Designing a minibinder against an Hpt domain from Sessilibacter corallicola

Our target is an Hpt domain-containing protein from Sessilibacter corallicola, and the sequence may cover just one of its domains.

Target: MAETKYFDSYALSSLKEILAGDFENLLSAYRKDVCEHFDVILHHLKQDDRSGVLKSVHSLKGSSGNIGALAFSKICENFETSVKDNEDSSIEENSRLFFESKTPLLLEIDSLLETCC

We begin with a 70-residue minibinder: SEEEIEELLEMGEEADSEFLQEYAKMLRRVLEEETSPPSSSSRRSRSARFSIALKLLRRFRDHILERLRA

Here is the predicted structure of the unmutated complex.
């Protein structure tokens, strides 16, 4: 199978075993969730709305954990923590890492969807 | 309890997130399979699936409750 940076292969295997055909539907819903949250988080950052950022990142962290995107969930956690702690240098670093993940994460999701057949 | 599980599944199905809706549907399907009469299948396989389902249910509960607090 394709190598993954953001998804844990063991978690994926466990989910595929239980979910069978439902995994493709769930992964498609996750892709949509990712796109929506990236847009919402960017909006809240531009509005200097810390509470909105925290809510949206926390939700994406949870969804990522549920689908097996554990490395991305950790990126979300680090970003969430830096915003909670209000550490400007950490926020800048972790937000950059978070937003840089969008395109490669979506590519991984699309690759996984192609191999589910 | 079974009532708590049903309430949680309904909350997910009513959520404003397609991901949570699909996750709730999936959990309902898995839980229905675990309550079916057992076939000749391996007890070990069923026990492993049940263990994973419980972890998924717990993560789902935590996610839903956190979403409601917002």
């Amino acid at each position: 199978m394709a190598e993954t940076k953001y998804f844990d292969s063991y978690a994926l295997s466990s989910l595929k075993e239980i979910l069978a055909g439902d995994f493709e539907n769930l992964l498609s819903a996750y892709r949509k969730d990712v796109c929506e949250h990236f847009d919402v988080i960017l909006h809240h950052l531009k509005q200097d709305d810390r509470s909105g950022v925290l809510k949206s990142v926390h939700s994406l962290k949870g969804s990522s954990g549920n689908i097996g995107a554990l490395a991305f969930s950790k990126i979300c956690e680090n970003f969430e923590t830096s915003v909670k702690d209000n550490e400007d240098s950490s926020i800048e670093e972790n937000s950059r890492l978070f937003f840089e993940s969008k395109t490669p994460l979506l590519l991984e999701i699309d690759s996984l969807l192609e191999t589910c057949c | 309890s079974e009532e708590e599980i049903e309430e949680l599944l309904e909350m997910g199905e009513e959520a404003d997130s397609e991901f949570l809706q699909e996750y709730a549907k999936m959990l309902r399907r898995v839980l229905e399979e675990e309550t079916s009469p057992p076939s000749s299948s391996s007890r070990r396989s069923r026990s492993a699936r049940f263990s994973i389902a419980l972890k998924l249910l717990r993560r789902f509960r935590d996610h839903i409750l956190e979403r409601l607090r917002a």

The site spans helical stretches of the target, from Ser14 to Asp33 and from Lys55 to Ile67. Every structure and binding effect here is inferred by computation, and none is measured. Each round modifies the best design so far, the baseline, and is compared with it. Substitutions are always in the binder, which at first has no reliable placement on the target.

Round one changes Ser17 to Asn in a loop, Tyr23 to Phe in helix 2, and Ile52 to Thr and Leu56 to Tyr in helix 3. Predicted binding is essentially unchanged. The binder still has no dependable position, so we have no contacts to interpret and keep the starting design.

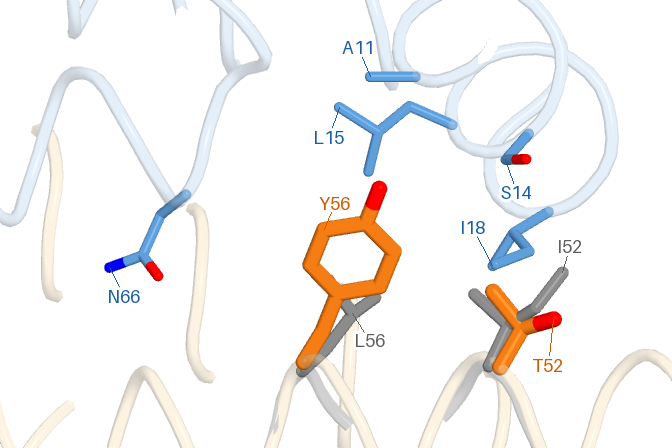
Leu56 to Tyr and Ile52 to Thr near target Ser14, Leu15 and Ile18, with old side chains gray, new ones orange and target residues blue. Throughout, dashed lines are the polar contacts of just the one model drawn; a bond that most other predictions lack is treated as absent in the text.

Round two combines Ser17 to Asn, Met26 to Ala in helix 2, and His63 to Leu and Glu66 to Asp in helix 3. Predicted affinity rises sharply, and this becomes the baseline. The binder now settles into place. Asn17 hydrogen-bonds to target Asp33, Ala26 rests against target Asp22, Leu63 covers target Gly62 and Asn66, and Asp66 hydrogen-bonds to target His58. Since glycine leaves room for a neighbour's side chain, leucine plausibly suits that spot, but no single substitution can take the credit.

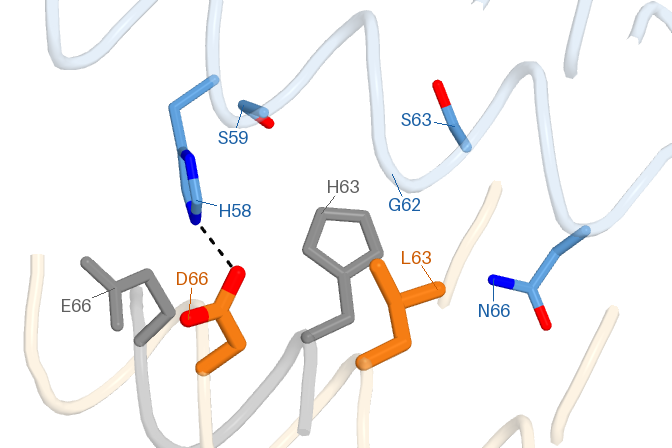
His63 to Leu and Glu66 to Asp, with target His58, Gly62 and Asn66.

Round three takes Ala26 to Val and Leu63 to Met, and comes out behind in the prediction. Valine adds contact with target Leu19, but methionine keeps only target Asn66, leaving Gly62. Elsewhere, binder Phe19 loses target Ile67, Leu56 loses target Leu15, and Tyr23 loses its hydrogen bond to target Asn66. The pair seems to unsettle the whole face, so we drop both.

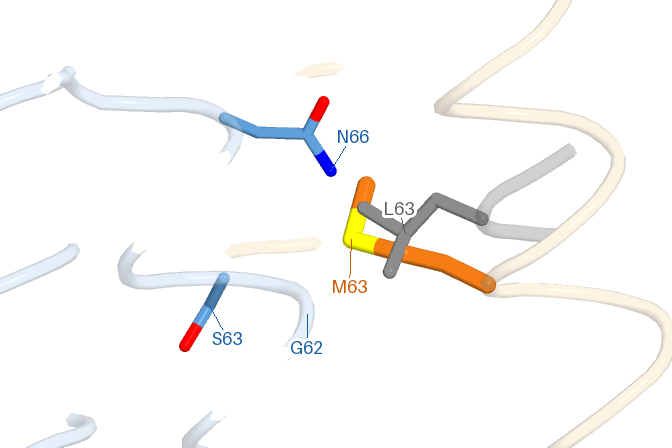
Leu63 to Met, with target Gly62, Ser63 and Asn66.

In round four, Ala70 to Gln at the binder's tail makes binding more likely, by the model. Alanine only grazes target Lys55, whereas glutamine lies against it and hydrogen-bonds to target Ser59. Extra reach with a polar tip probably suits this polar edge. Gln70 joins the baseline.

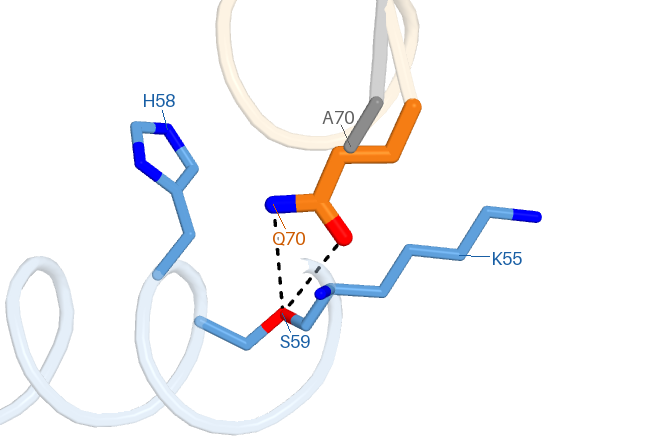
Ala70 to Gln, with target Lys55, His58 and Ser59.

Round five tries Leu56 to His, and predicted affinity falls. Leucine sits against target Leu15 and Ile18. Histidine lets go of Ile18 and hydrogen-bonds to target Ser14, while binder Arg49 gains a bond to the target Ile18 backbone. Those bonds apparently cannot repay the lost hydrophobic contact, and leucine stays.

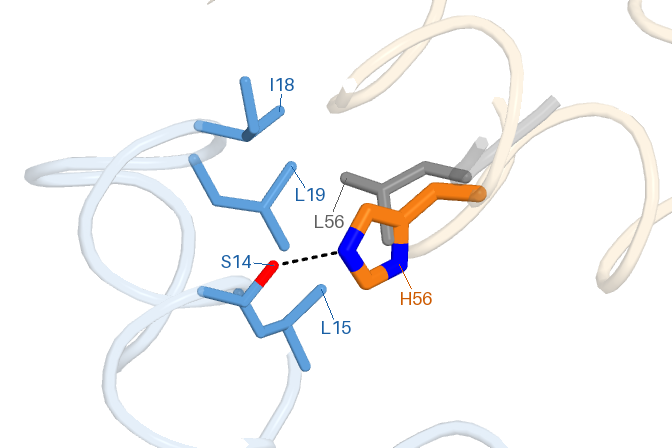
Leu56 to His, with target Ser14, Leu15 and Ile18.

Round six, Arg29 to Asn in helix 2, leaves predicted binding about level. A salt bridge with target Asp22 gives way to a hydrogen bond, which suggests a neutral polar partner can serve this carboxylate too. The baseline keeps arginine.

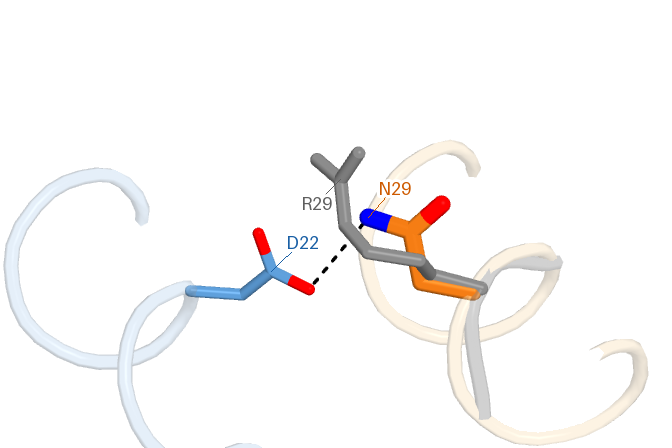
Arg29 to Asn, with target Asp22.

Round seven pairs Ala53 to Leu with Arg59 to Lys, both in helix 3. It comes out ahead in the prediction, and we carry both forward. Leucine just reaches target Ile18, where alanine has no lasting contact. Lysine gives up arginine's hydrogen bond to the target Gly65 backbone and merely brushes Gly65 and Asn66. Such light contacts do not readily explain the gain.

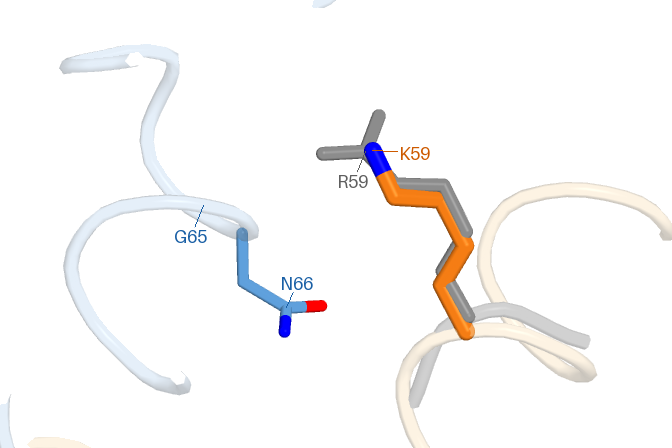
Arg59 to Lys, with target Gly65 and Asn66.

Round eight brings Glu22 to Gln in helix 2 and Lys55 to Glu in helix 3, with little change in predicted affinity. Like glutamate, Gln22 lies against target Leu26 and Ala29, so shape may matter more than charge there. Binder position 55 stays clear of the target. We adopt neither.

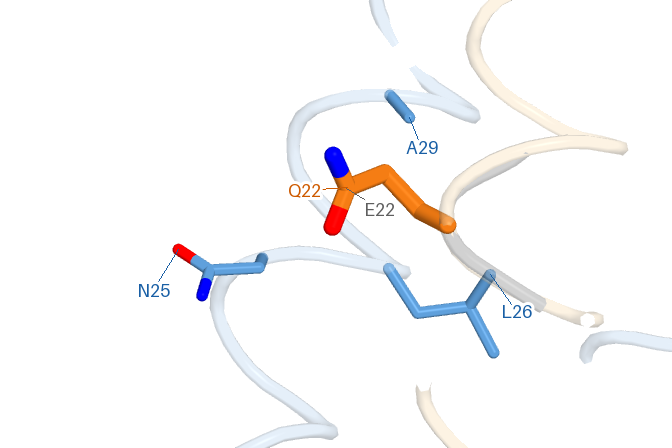
Glu22 to Gln, with target Asn25, Leu26 and Ala29.

Round nine makes Ala26 to Val alongside Arg67 to His in helix 3. The prediction is roughly a tie, so the baseline stands. Valine touches target Leu19 and Asp22, as alanine now does, and histidine loses arginine's contact with target Ser59. Binder Phe19 again leaves target Ile67, and Glu18 shifts from target Ala29 toward the like-charged Glu36, while binder Glu22 gains target Asn25. Valine therefore seems tolerable, which casts some suspicion on round three's methionine.

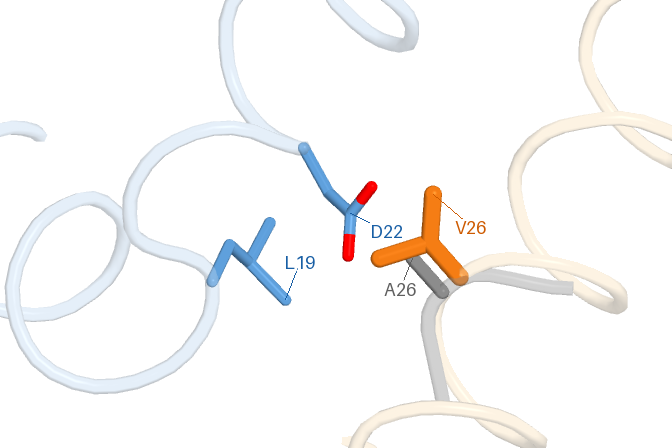
Ala26 to Val, with target Leu19 and Asp22.

In round ten, Tyr23 to Phe and Lys25 to Arg, both in helix 2, reduce predicted binding and are set aside. Phenylalanine still meets target Leu26 and Asn66, but lacks the hydroxyl to hydrogen-bond with Asn66. Binder Leu63 also loses that asparagine, and Arg67 loses target Ser59. With binder position 25 making no sustained contact, the missing hydroxyl is the likelier cause.

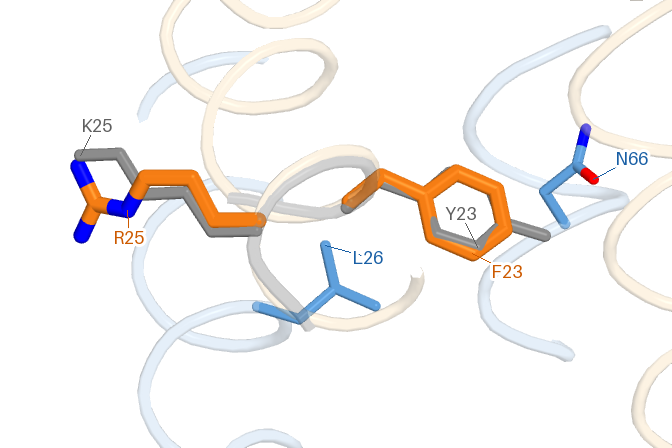
Tyr23 to Phe and Lys25 to Arg, with target Leu26 and Asn66.

Round eleven takes Glu18 to Tyr in helix 2 and Gln70 to Met. By the model, this design is less likely to bind, and we leave it. Tyrosine touches target Ala29 and Lys32 but forfeits the salt bridge to Lys32. Methionine touches target Lys55 and His58 but forfeits the hydrogen bond to Ser59. Binder Leu53 gains a firmer hold on target Ile18 as Glu22 loses target Leu26. Either lost polar interaction could account for the decline.

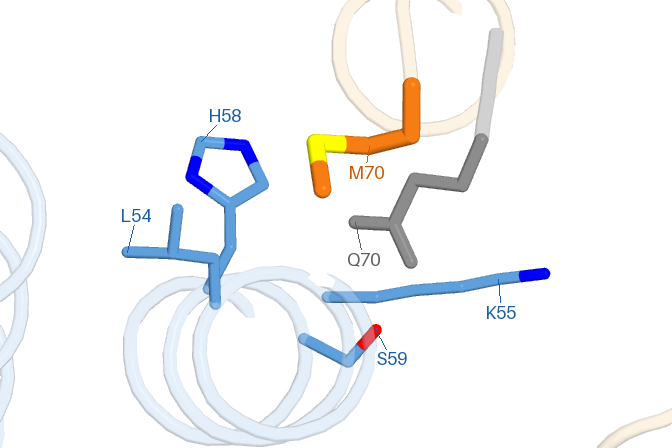
Gln70 to Met, with target Lys55, His58 and Ser59.

Round twelve introduces Arg29 to Phe and Ile52 to Trp. Predicted affinity falls steeply, and neither is kept. Phenylalanine loses the salt bridge and hardly reaches target Asp22. Tryptophan extends beyond isoleucine's partner, target Ile18, to Tyr10 and Ser14, while binder Arg49 loses Ile18. An unpartnered carboxylate, crowding by the large ring, or both may be responsible.

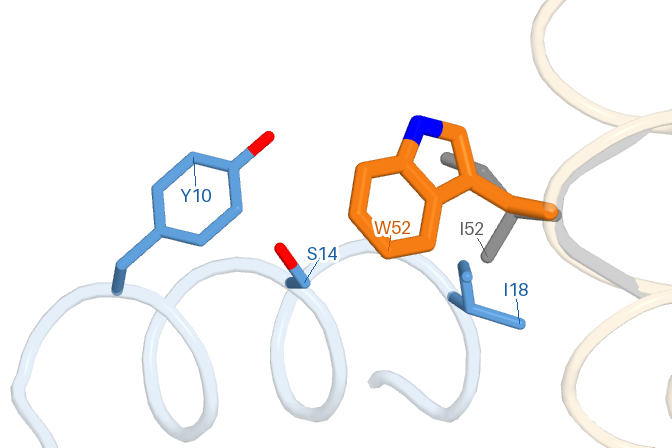
Ile52 to Trp, with target Tyr10, Ser14 and Ile18.

Round thirteen, Arg29 to Lys with Arg49 to Val in helix 3, comes out behind in the prediction and is dropped. Lysine preserves the salt bridge to target Asp22. Valine still touches target Ile18, but its side chain cannot replace arginine's hydrogen bond to the target Glu17 backbone, making it the more likely source of the loss.

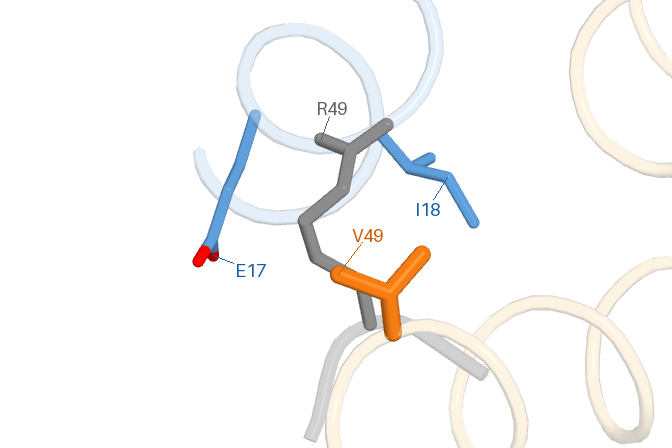
Arg49 to Val, with target Glu17 and Ile18.

Round fourteen changes Phe19 to Leu and Glu22 to Leu in helix 2. Predicted binding is greatly reduced, and we discard the pair. The model can no longer place the binder reliably. In the baseline, Phe19 nestles among target Leu26, Ala29, Tyr30, Asp33, Ser63 and Ile67, with Glu22 beside target Leu26 and Ala29. Leucine may be too small to replace that ring, though the two substitutions are not separated.

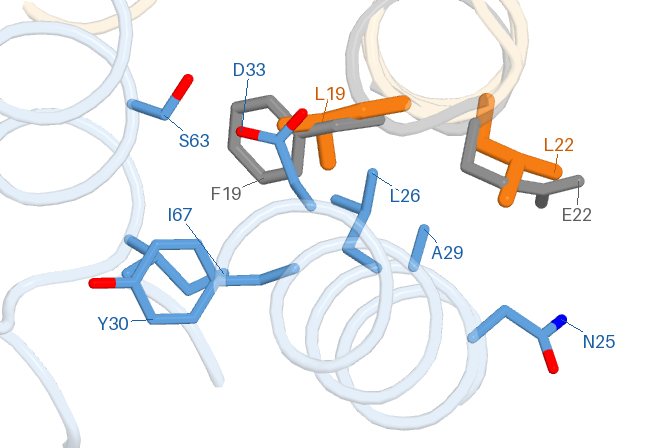
Phe19 to Leu and Glu22 to Leu, with target Leu26, Ala29, Tyr30 and Ile67.

Round fifteen makes Lys55 to Glu alone, and predicted affinity holds about steady. Neither side chain engages the target, which probably explains why reversing the charge matters so little. Lysine remains.

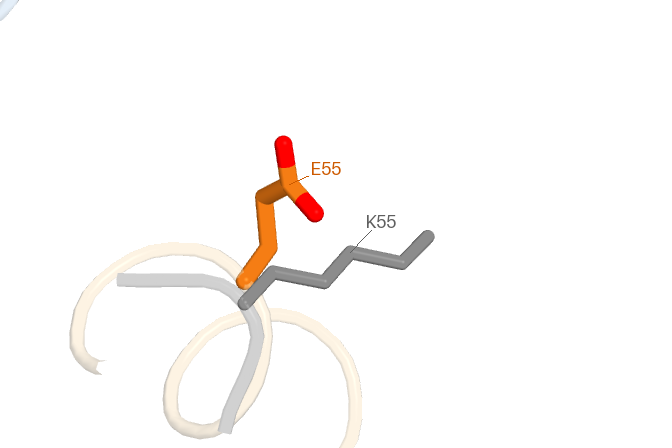
Lys55 to Glu, with no target residue near enough to draw.

Round sixteen combines Glu18 to Pro and Tyr23 to His with Arg49 to Phe and Ser51 to Arg in helix 3. The design is far less likely to bind, by the model, and goes no further. Its placement becomes uncertain. The side chains that bonded to target Lys32, Asn66 and Glu17 are all replaced, and proline may disturb helix 2. Ser51 has no regular contact to lose, but we cannot apportion the damage.

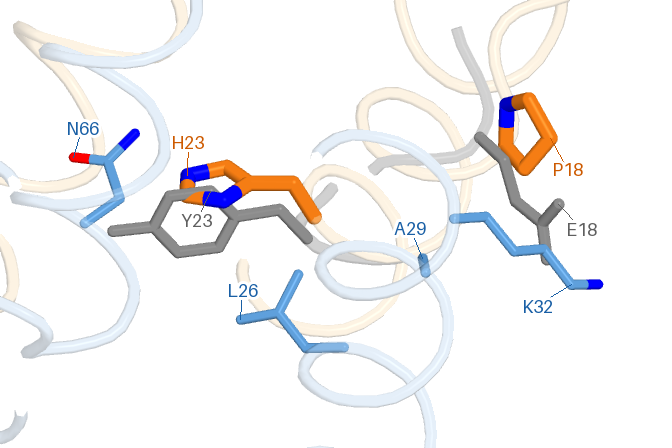
Tyr23 to His and Glu18 to Pro, with target Leu26, Ala29, Lys32 and Asn66.

Round seventeen takes Asn17 to Gly, Arg29 to Gln, Leu56 to Ala and Leu63 to Asp. It lands far behind in the prediction, so the baseline holds. The binder sits differently, and none of these positions keeps a stable contact. Gone are their interactions with target Asp33, Asp22, Leu15, Ile18, Gly62 and Asn66. Stripping both leucines and the polar links together probably leaves too little to hold the original arrangement.

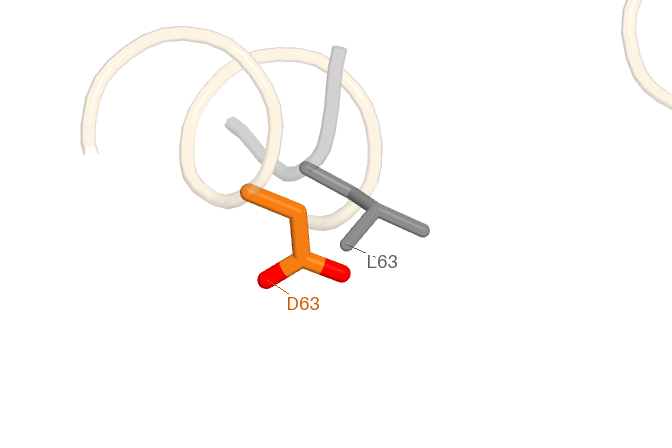
Leu63 to Asp, with the old binder laid onto the new pose and no target residue near enough to draw.

In round eighteen, Arg29 to His and Val30 to Ala, both in helix 2, improve predicted binding and enter the baseline. Histidine lies against target Asp22, with a hydrogen bond replacing the salt bridge. Alanine retreats from target Ile18, where valine was in contact, and binder Leu53 closes in. The smaller residue may allow a better fit around Ile18, but its share cannot be separated from histidine's.

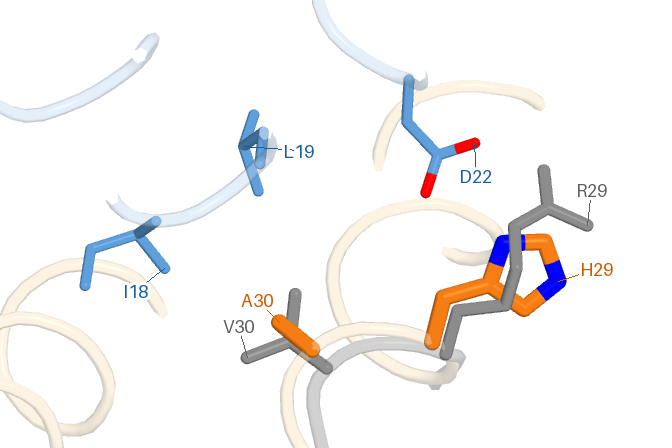
Arg29 to His and Val30 to Ala, with target Ile18, Leu19 and Asp22.

Round nineteen tries Lys59 to Pro. Predicted affinity drops heavily, and lysine stays. The contacts hardly explain it: a faint touch on target Gly65 disappears, another on Asn66 persists, and binder Phe19 even gains target Asn66. Proline lacks the backbone amide hydrogen a helix needs, so distortion of helix 3 is a reasonable inference.

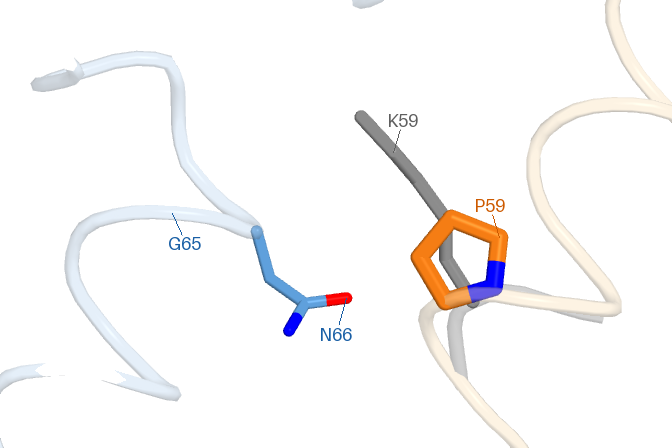
Lys59 to Pro, with target Gly65 and Asn66.

The best design overall is that of round eighteen, far ahead of the start in the prediction and with a confidently modelled interface. It carries the substitutions from rounds two, four, seven and eighteen.

Final design: SEEEIEELLEMGEEADNEFLQEYAKALRHALEEETSPPSSSSRRSRSARFSILLKLLRKFRDLILDRLRQ

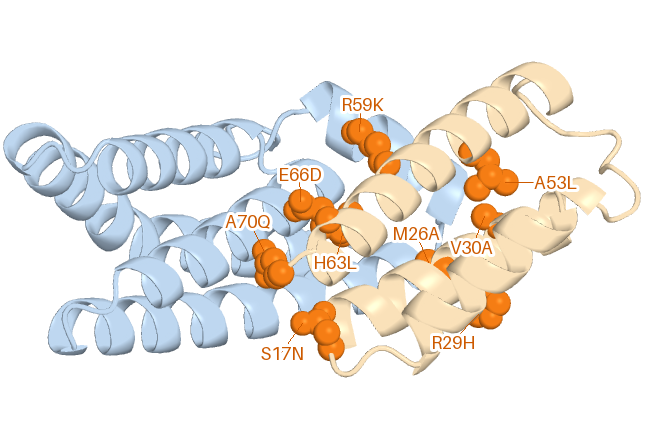
The final complex, with the target pale blue, the binder pale orange and side chains that differ from the start as orange spheres.

So what does this target want? The predictions favor an aromatic centre, with binder Phe19 among target Leu26, Tyr30 and Ile67, and Tyr23 offering its hydroxyl to target Asn66. They favor aliphatic side chains around target Leu15 and Ile18, supplied by Ile52, Leu53 and Leu56, with Arg49 alongside. Leucine at binder position 63 covers target Gly62, and small residues suit binder positions 26 and 30.

Around these, the predictions favor polar partners: Asn17 for target Asp33, Glu18 for target Lys32, His29 for target Asp22, Asp66 for target His58, and Gln70 for target Ser59, which Arg67 also meets. Many of these preferences rest on grouped substitutions, and so remain tentative. They argue against trading Leu56 for a polar residue, putting proline inside helix 3 and, less certainly, shrinking Phe19, adding bulk at binder position 52 or replacing those polar partners with greasy ones.